The target is a bacterial protein of the DUF1631 family, or possibly a single domain of it. The binding site is a largely helical surface with nonpolar side chains at its center and charged ones around the edges. The binder is a helical miniprotein of 83 residues.

Target sequence: REEEAHAVALELTRREELSHRVSTGIRALARAEHLPADIVEFAAGPWADVAARAQDDQPGEDDPGGYLAAVTELFWLARPELAARSPERLEPAAVHVLRILREGLDRIGHDPGMTAAVLDRVAELH

Starting binder: SEIDPRIMLILLIAWLRMLLEFVKDDDDDDDEEEDEAVKKRMKAIKKLFKEVLDKSTKDDYKEKLKEILKVIDKAEEKMEEKQ

Predicted structure:
Amino acid sequence: REEEAHAVALELTRREELSHRVSTGIRALARAEHLPADIVEFAAGPWADVAARAQDDQPGEDDPGGYLAAVTELFWLARPELAARSPERLEPAAVHVLRILREGLDRIGHDPGMTAAVLDRVAELH
Amino acid sequence: SEIDPRIMLILLIAWLRMLLEFVKDDDDDDDEEEDEAVKKRMKAIKKLFKEVLDKSTKDDYKEKLKEILKVIDKAEEKMEEKQ
Repeated sequence: REEEAHAVALELTRREELSHRVSTGIRALARAEHLPADIVEFAAGPWADVAARAQDDQPGEDDPGGYLAAVTELFWLARPELAARSPERLEPAAVHVLRILREGLDRIGHDPGMTAAVLDRVAELH
Repeated sequence: SEIDPRIMLILLIAWLRMLLEFVKDDDDDDDEEEDEAVKKRMKAIKKLFKEVLDKSTKDDYKEKLKEILKVIDKAEEKMEEKQ
């Protein structure tokens, strides 16, 4: 029982370390993009947990669920000067991102009210 | 705050795909201010790529990062020719 509890604690620590590595990469990308702080905190916080969980569950895939690629799409949507220039090009990406965000947040059991708030914020960026 | 090359590679490949799609479709109406903003962001991303490449110890990731840098350099050259 103590060995099982110790193994679970080691697994949680490993997942937290993976999530931190994901968060660090997302923050490095966001720094280069000069994005709104609330978008960066979502992507590097709860969304990093989503991506880390998926990678831990499916270690043979580079980007299970497309959750890391969704960060990139979210960051492109969050740049208003580019969004104004090519709205028809960005609308399919916005629909795709919103679906992926809901899917990933549901996967980790994120609060439905907070999920809706995040999706509303993303919709406001357009 | 150590950058994981595998995570960064996945993020940067996805970022590059969005850039290339944006650049491919934007061949008619160029605004010099928007072009300058895009060029500045490409330089920042390219610097991030080089940092990841320099810190990577795994040969497979290094080769992929070098190929990505070539694509970024070509996209950068294309944008400079518009100026």

All structures here are models, so read every effect on binding as a prediction rather than a measurement. Each variant is built on the baseline, the best design so far, and compared with it.

The first variant combines S1N, L19Y and F22I. Binder Ser1 grazes target Thr24, while binder Leu19 and Phe22 rest on target Trp76, with Phe22 also reaching Arg89. The predicted interaction keeps the strength of the baseline, which stays in place. Asn1 meets target His20, and Tyr19 and Ile22 both cover Trp76, so one nonpolar contact may simply substitute for another.

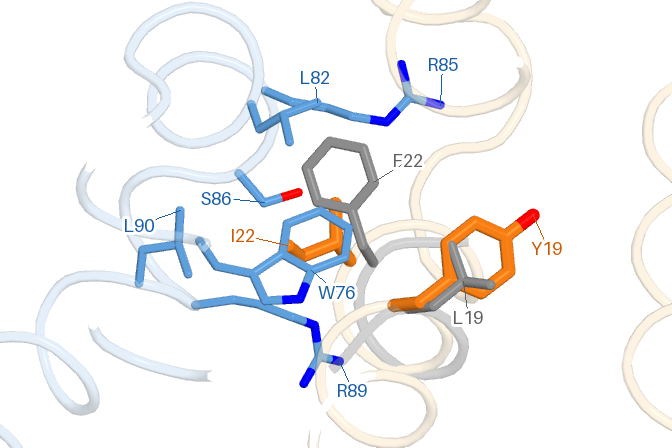
F22I and L19Y near target Trp76, Arg85 and Arg89, with old side chains gray, new ones orange and target residues blue. Here and below, any dashes link polar atoms that lie close in one sampled model; only those that persist from model to model count as bonds in the text.

Next come S1F, F22K and D29Y, replacing the same Ser1 and Phe22 along with binder Asp29, which has no lasting target contact. With these, the binder is predicted to bind less avidly. Phe1 only skims the target, and Tyr29 hydrogen-bonds to target Arg85. Lys22 puts a positive charge near target Arg89, a plausible source of repulsion.

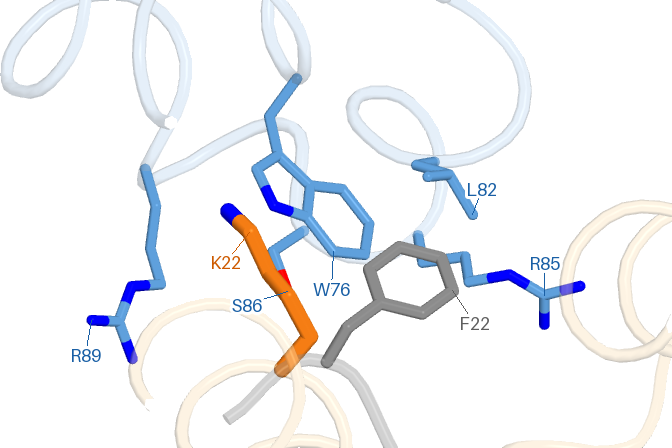
F22K with target Trp76, Arg85 and Arg89.

R6E reverses the charge of binder Arg6, which hydrogen-bonds to target Gln55. Predicted binding is flat against the baseline. Glu6 finds no regular partner, suggesting that the bond is worth little, as is common where water competes for polar groups.

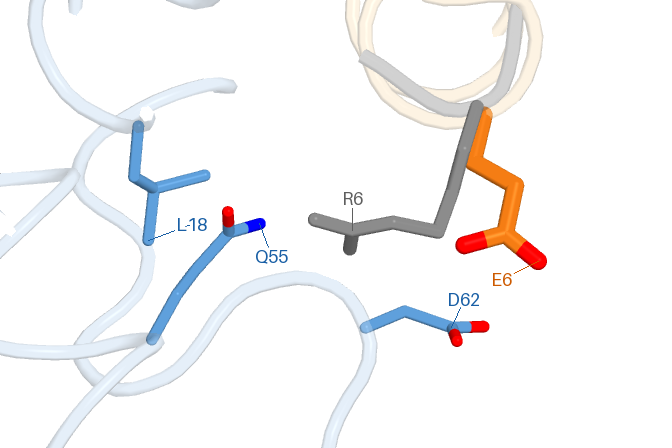
R6E with target Leu18, Gln55 and Asp62.

W15A removes a large ring from the binder's first helix, where Trp15 hydrogen-bonds to target Glu33 and lies against Thr72 and Trp76. Applied to the baseline, it favors binding in the model and is carried forward. Ala15 touches only target Thr72, which binder Met18 now reaches too. The tryptophan may have been crowding the interface despite its contacts.

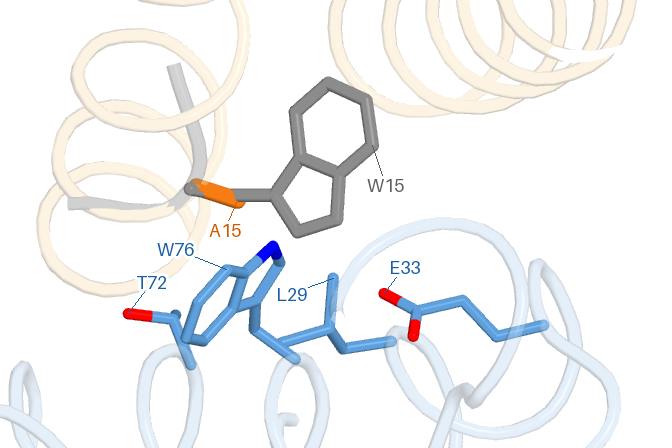
W15A with target Leu29, Glu33, Thr72 and Trp76.

E21D, D26N and L48Y are tried together. Binder Glu21 brushes target Arg89, binder Asp26 forms a salt bridge with target Arg85, and binder Leu48 sits on target Leu29. All told, this variant is predicted to bind more weakly. Asn26 trades its salt bridge for a hydrogen bond to target Ser86, and Tyr48 leaves Leu29 to bond with the target's Ala28 backbone. Either exchange could be costly.

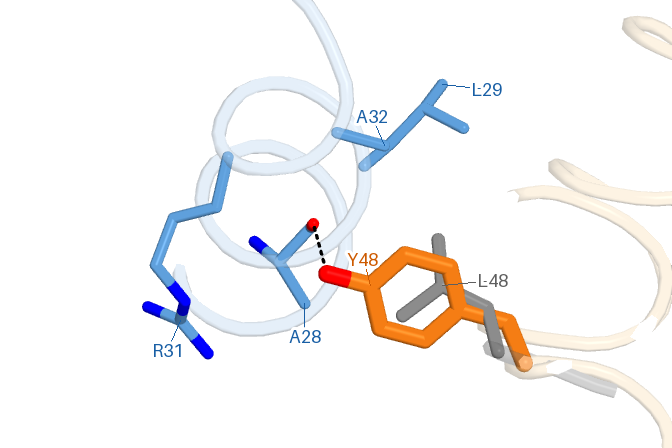
L48Y with target Ala28, Leu29, Arg31 and Ala32.

D35N neutralizes binder Asp35, another salt-bridge partner of target Arg85. The modeled interaction remains as strong as the baseline's. Asn35 makes no persistent contact, but the binder has many acidic residues nearby, which may make any one dispensable.

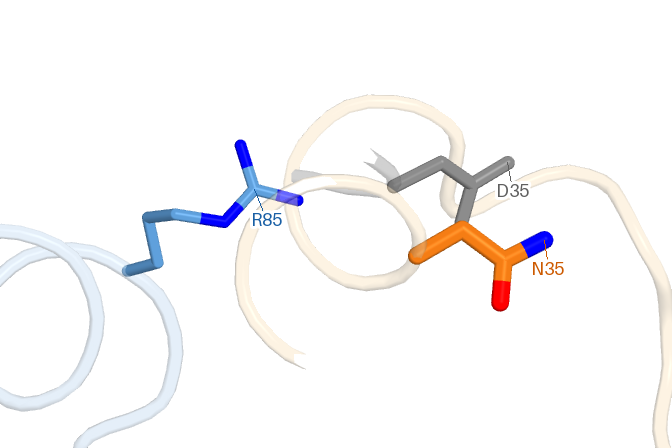
D35N with target Arg85.

A15I enlarges binder Ala15, which rests on target Thr72, while E21D shortens binder Glu21 at the fringe of target Arg89. With this pair, the binder is expected to bind less avidly. Ile15 adds a contact with target Leu29, and Asp21 still only brushes Arg89. Renewed crowding at position 15 would fit the tryptophan result, although E21D could also contribute.

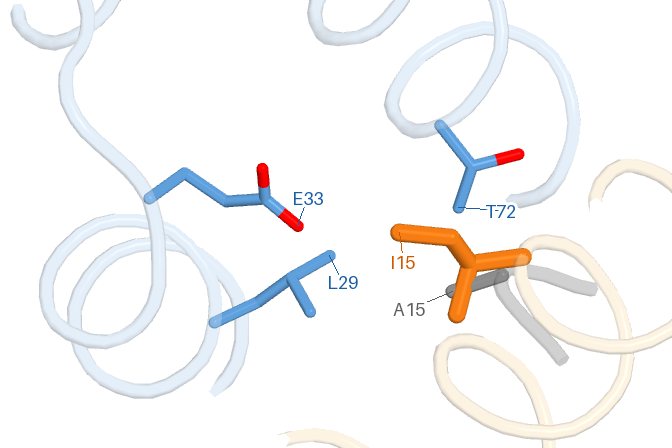
A15I with target Leu29, Glu33 and Thr72.

L11A trims binder Leu11, which nestles against target Gly25, Ile26 and Leu68. Predicted binding is sharply down from the baseline. The model no longer places the binder with confidence, so new contacts cannot be read. Leucine probably serves as an anchor, filling the space beside a glycine that has no side chain of its own.

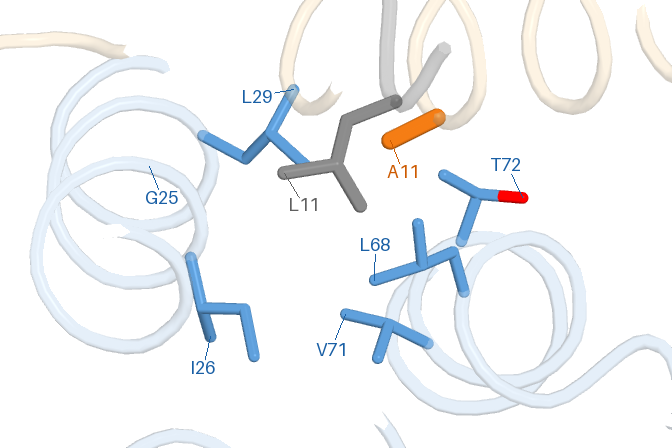
L11A with target Gly25, Ile26, Leu29, Leu68 and Val71.

A44S adds a hydroxyl to binder Ala44, which lies against target Ala32. The replacement is computed to be binding-neutral and is not kept. Ser44 loosens that contact while binder Glu34 gains a salt bridge with target Arg89, so small effects may cancel.

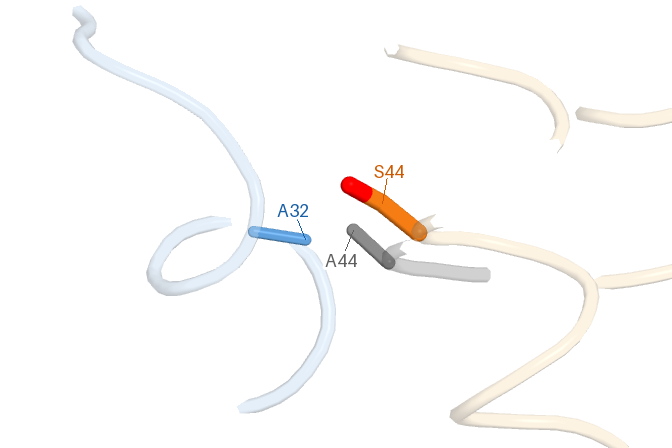
A44S with target Ala32.

I7V and L48I are chemically conservative replacements of binder Ile7, which contacts target Val22, and binder Leu48, which contacts target Leu29. All told, the variant is predicted to bind far more weakly. Val7 still meets Val22 but has one carbon fewer, and Ile48 hardly reaches Leu29. Precise shape seems to matter, though these contacts do not fully explain so large a loss.

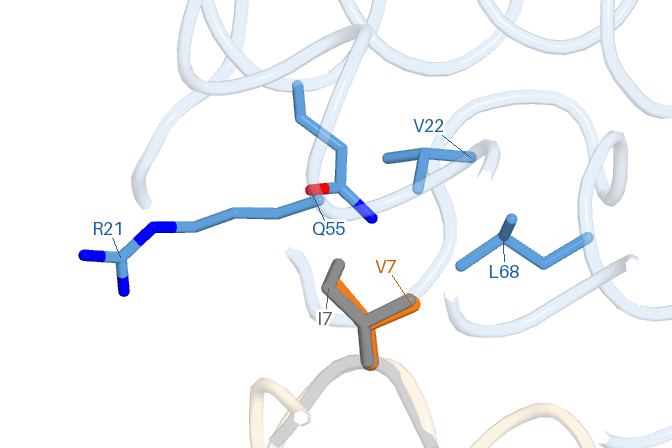
I7V with target Arg21, Val22, Gln55 and Leu68.

Another variant carries I10Y, F22M and D25E. Binder Ile10 touches target Asp62, Asp63 and Leu68, binder Phe22 now lies on target Trp76 and Arg85, and binder Asp25 pairs with target Arg89. The predicted interaction loses strength against the baseline. Tyr10 and Met22 each gain a hydrogen bond, but Glu25 gives up the salt bridge and approaches target Glu88, where like charges may repel.

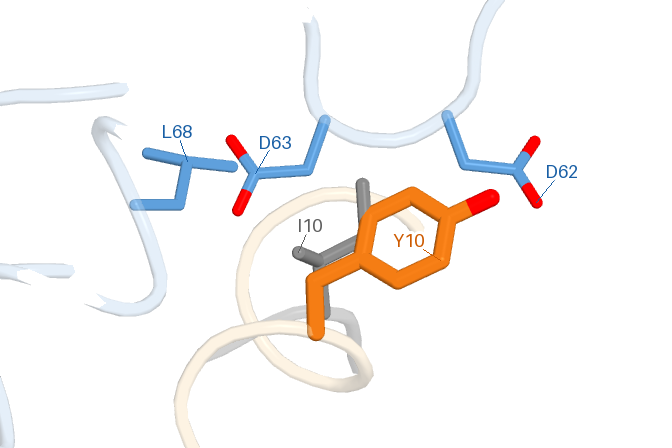
I10Y with target Asp62, Asp63 and Leu68.

F22D and E34F exchange chemistries between two positions: binder Phe22, on target Trp76 and Arg85, and binder Glu34, which lies along Arg85 and makes a backbone hydrogen bond to it. With both, the binder is predicted to bind more avidly, and this variant becomes the baseline. Asp22 hydrogen-bonds to Trp76 and forms a salt bridge with target Arg89, the residue that Lys22 seemed to repel. Phe34 covers target Leu82 and Arg85. Both look well matched to their surroundings, and neither can be credited alone.

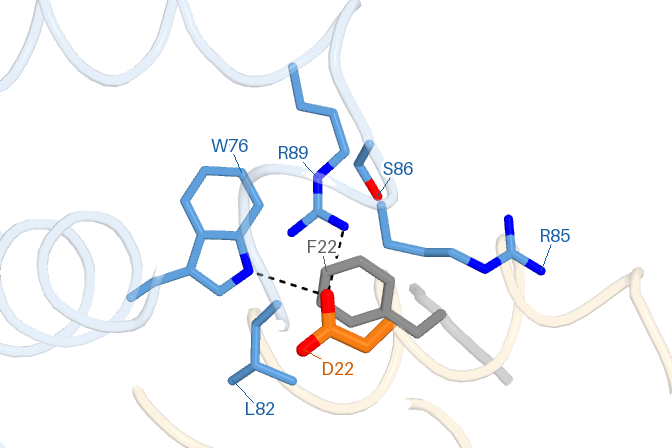
F22D with target Trp76, Arg85 and Arg89.

E21L makes binder Glu21, now resting against target Arg89, nonpolar. Computed binding is level with the baseline, which is unchanged. Leu21 keeps that contact, presumably through the arginine's hydrocarbon stem, while binder Asp25 loses its bonds to target Ser86 and Arg89. Position 21 apparently needs no charge.

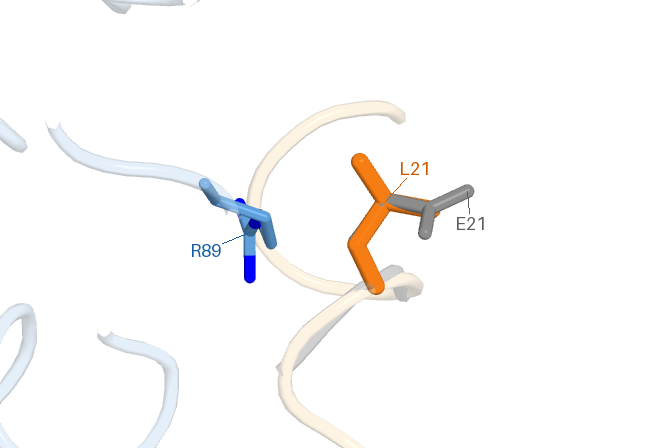
E21L with target Arg89.

E2K, I10A and F34W follow. Binder Glu2 skims target Thr24, binder Ile10 meets target Asp62, Asp63 and Leu68, and binder Phe34 covers target Leu82 and Arg85. Applied to the baseline, the set disfavors binding in the model. Lys2 stays peripheral and Trp34 keeps the same partners, but Ala10 scarcely reaches the target and binder Leu48 slips off target Leu29. Lost packing is a possible cause.

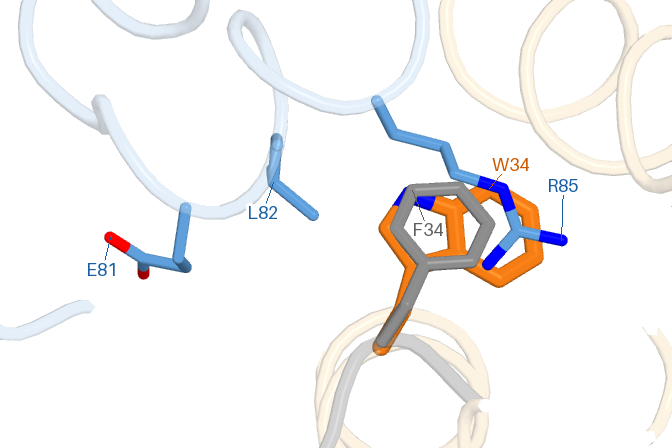
F34W with target Glu81, Leu82 and Arg85.

E51R reverses the charge of binder Glu51, which has no consistent target partner. All told, the variant is expected to bind no differently. Arg51 comes near target Arg31, but flexible side chains at the rim can probably tolerate a like charge.

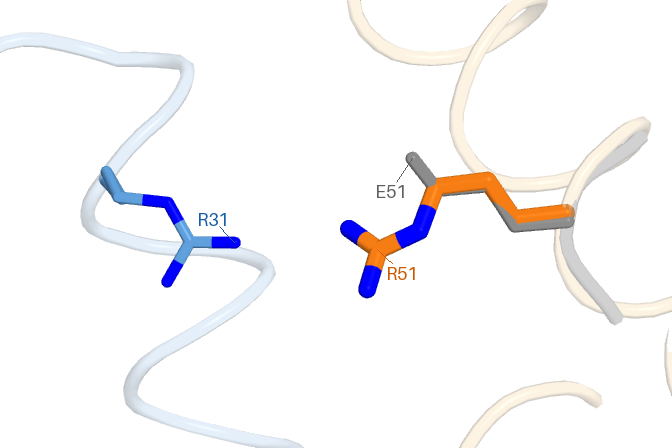
E51R with target Arg31.

I10P puts proline early in the binder's first helix, where Ile10 touches target Asp62, Asp63 and Leu68. The modeled interaction matches the baseline in strength, and the replacement is set aside. Pro10 retains Asp62 and Leu68, and binder Leu11 gains target Val71. Proline often disrupts helices, but may be tolerated this close to the start of one.

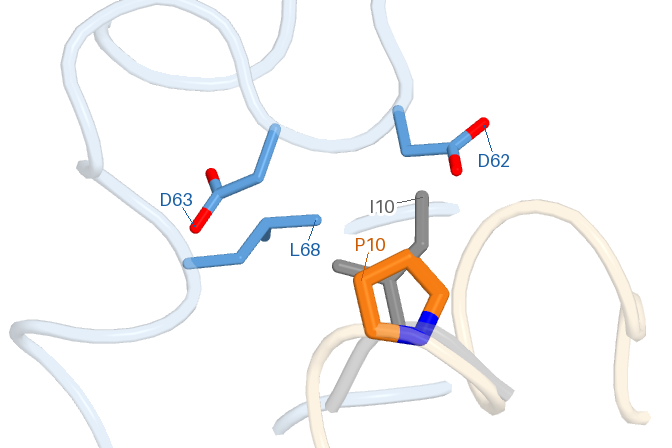
I10P with target Asp62, Asp63 and Leu68.

A14G is paired with E21L, replacing binder Ala14, on target Ala69 and Thr72, and binder Glu21, on target Arg89. With the two, the binder is expected to bind just as before. Gly14 makes only a glancing contact, and Leu21 stays on Arg89, which loses its salt bridges to binder Asp22 and Asp25. New packing by binder Ile7, Ala15 and Met18 may compensate.

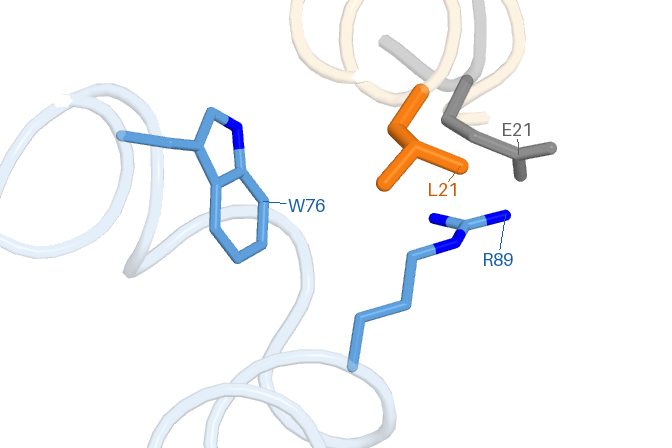
E21L with target Trp76 and Arg89.

I10P and E21L return at the same sites, joined by R41S. Binder Arg41 forms a salt bridge with target Glu33 and touches Leu82, but also sits near the target's positive Arg79. Predicted binding is up against the baseline, and all three are carried forward. Ser41 hydrogen-bonds to Arg79, Pro10 and Leu21 pack as in their single variants, and binder Leu11 adds target Leu29 and Val71. Since I10P and E21L were each neutral, relief of repulsion at position 41 is an attractive explanation, but the three may act together.

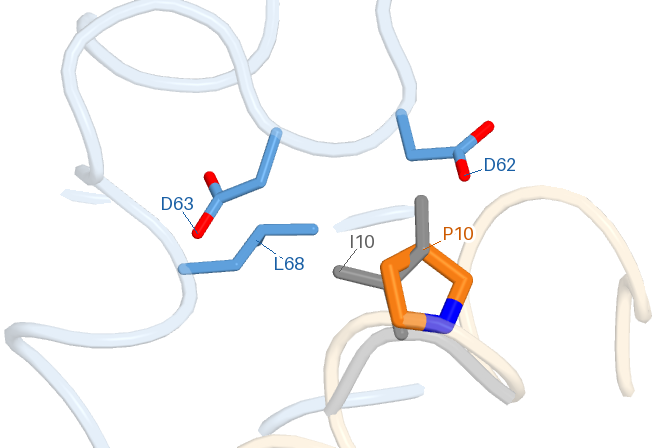
I10P with target Asp62, Asp63 and Leu68.

A14G is now combined with K74E. Binder Ala14 still rests on target Ala69 and Thr72, while Lys74, in the binder's third helix, makes no regular target contact. Applied to the baseline, the pair is predicted to disfavor binding. Gly14 hardly touches Thr72, binder Ala15 and Met18 lose it, and Glu74 stays clear of the target. Glycine may loosen a helix that now contains proline, but since A14G was tolerated earlier, K74E may be responsible.

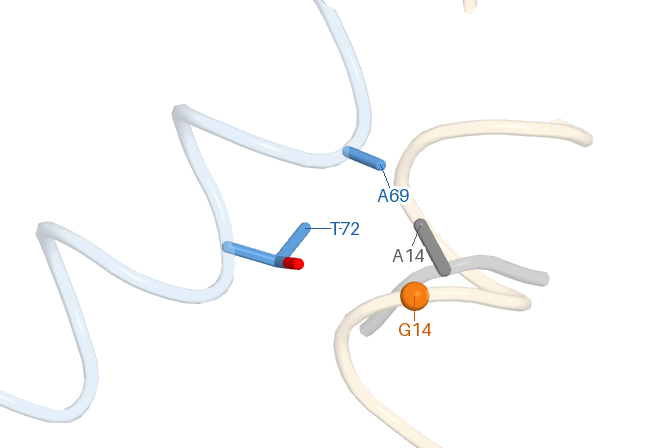
A14G with target Ala69 and Thr72.

The best design overall therefore carries I10P, W15A, E21L, F22D, E34F and R41S. It is predicted to bind far better than the starting design, with a confidently modeled interface.

Final binder: SEIDPRIMLPLLIAALRMLLLDVKDDDDDDDEEFDEAVKKSMKAIKKLFKEVLDKSTKDDYKEKLKEILKVIDKAEEKMEEKQ

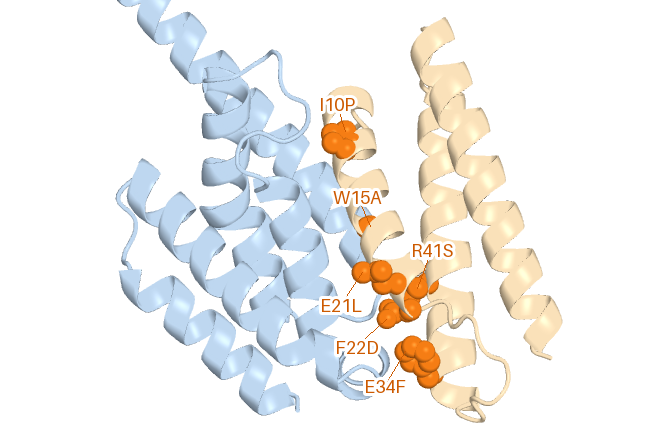
The final complex, with the target pale blue, the binder pale orange and side chains that differ from the start as orange spheres.

For this target, the predictions favor a closely fitted nonpolar core along the binder's first helix. Binder Leu11 is the clearest anchor, against target Gly25, Ile26, Leu29, Leu68 and Val71. Binder Ile7 and Leu48, on target Val22 and Leu29, are best kept as they are. Facing target Thr72, the models favor alanine at binder position 15, flanked by Ala14 and Met18, while position 10 accepts isoleucine or proline.

Along the target's arginine-rich edge, they favor an acid at binder position 22 for Trp76 and Arg89, together with phenylalanine at 34 for Leu82 and Arg85. A small polar residue at 41 appears to suit target Arg79. Individual polar contacts from binder positions 6 and 35 seem expendable. The predictions argue against shrinking Leu11 or adding bulk at 15 and, more tentatively, against placing positive side chains close to target Arg79 or Arg89.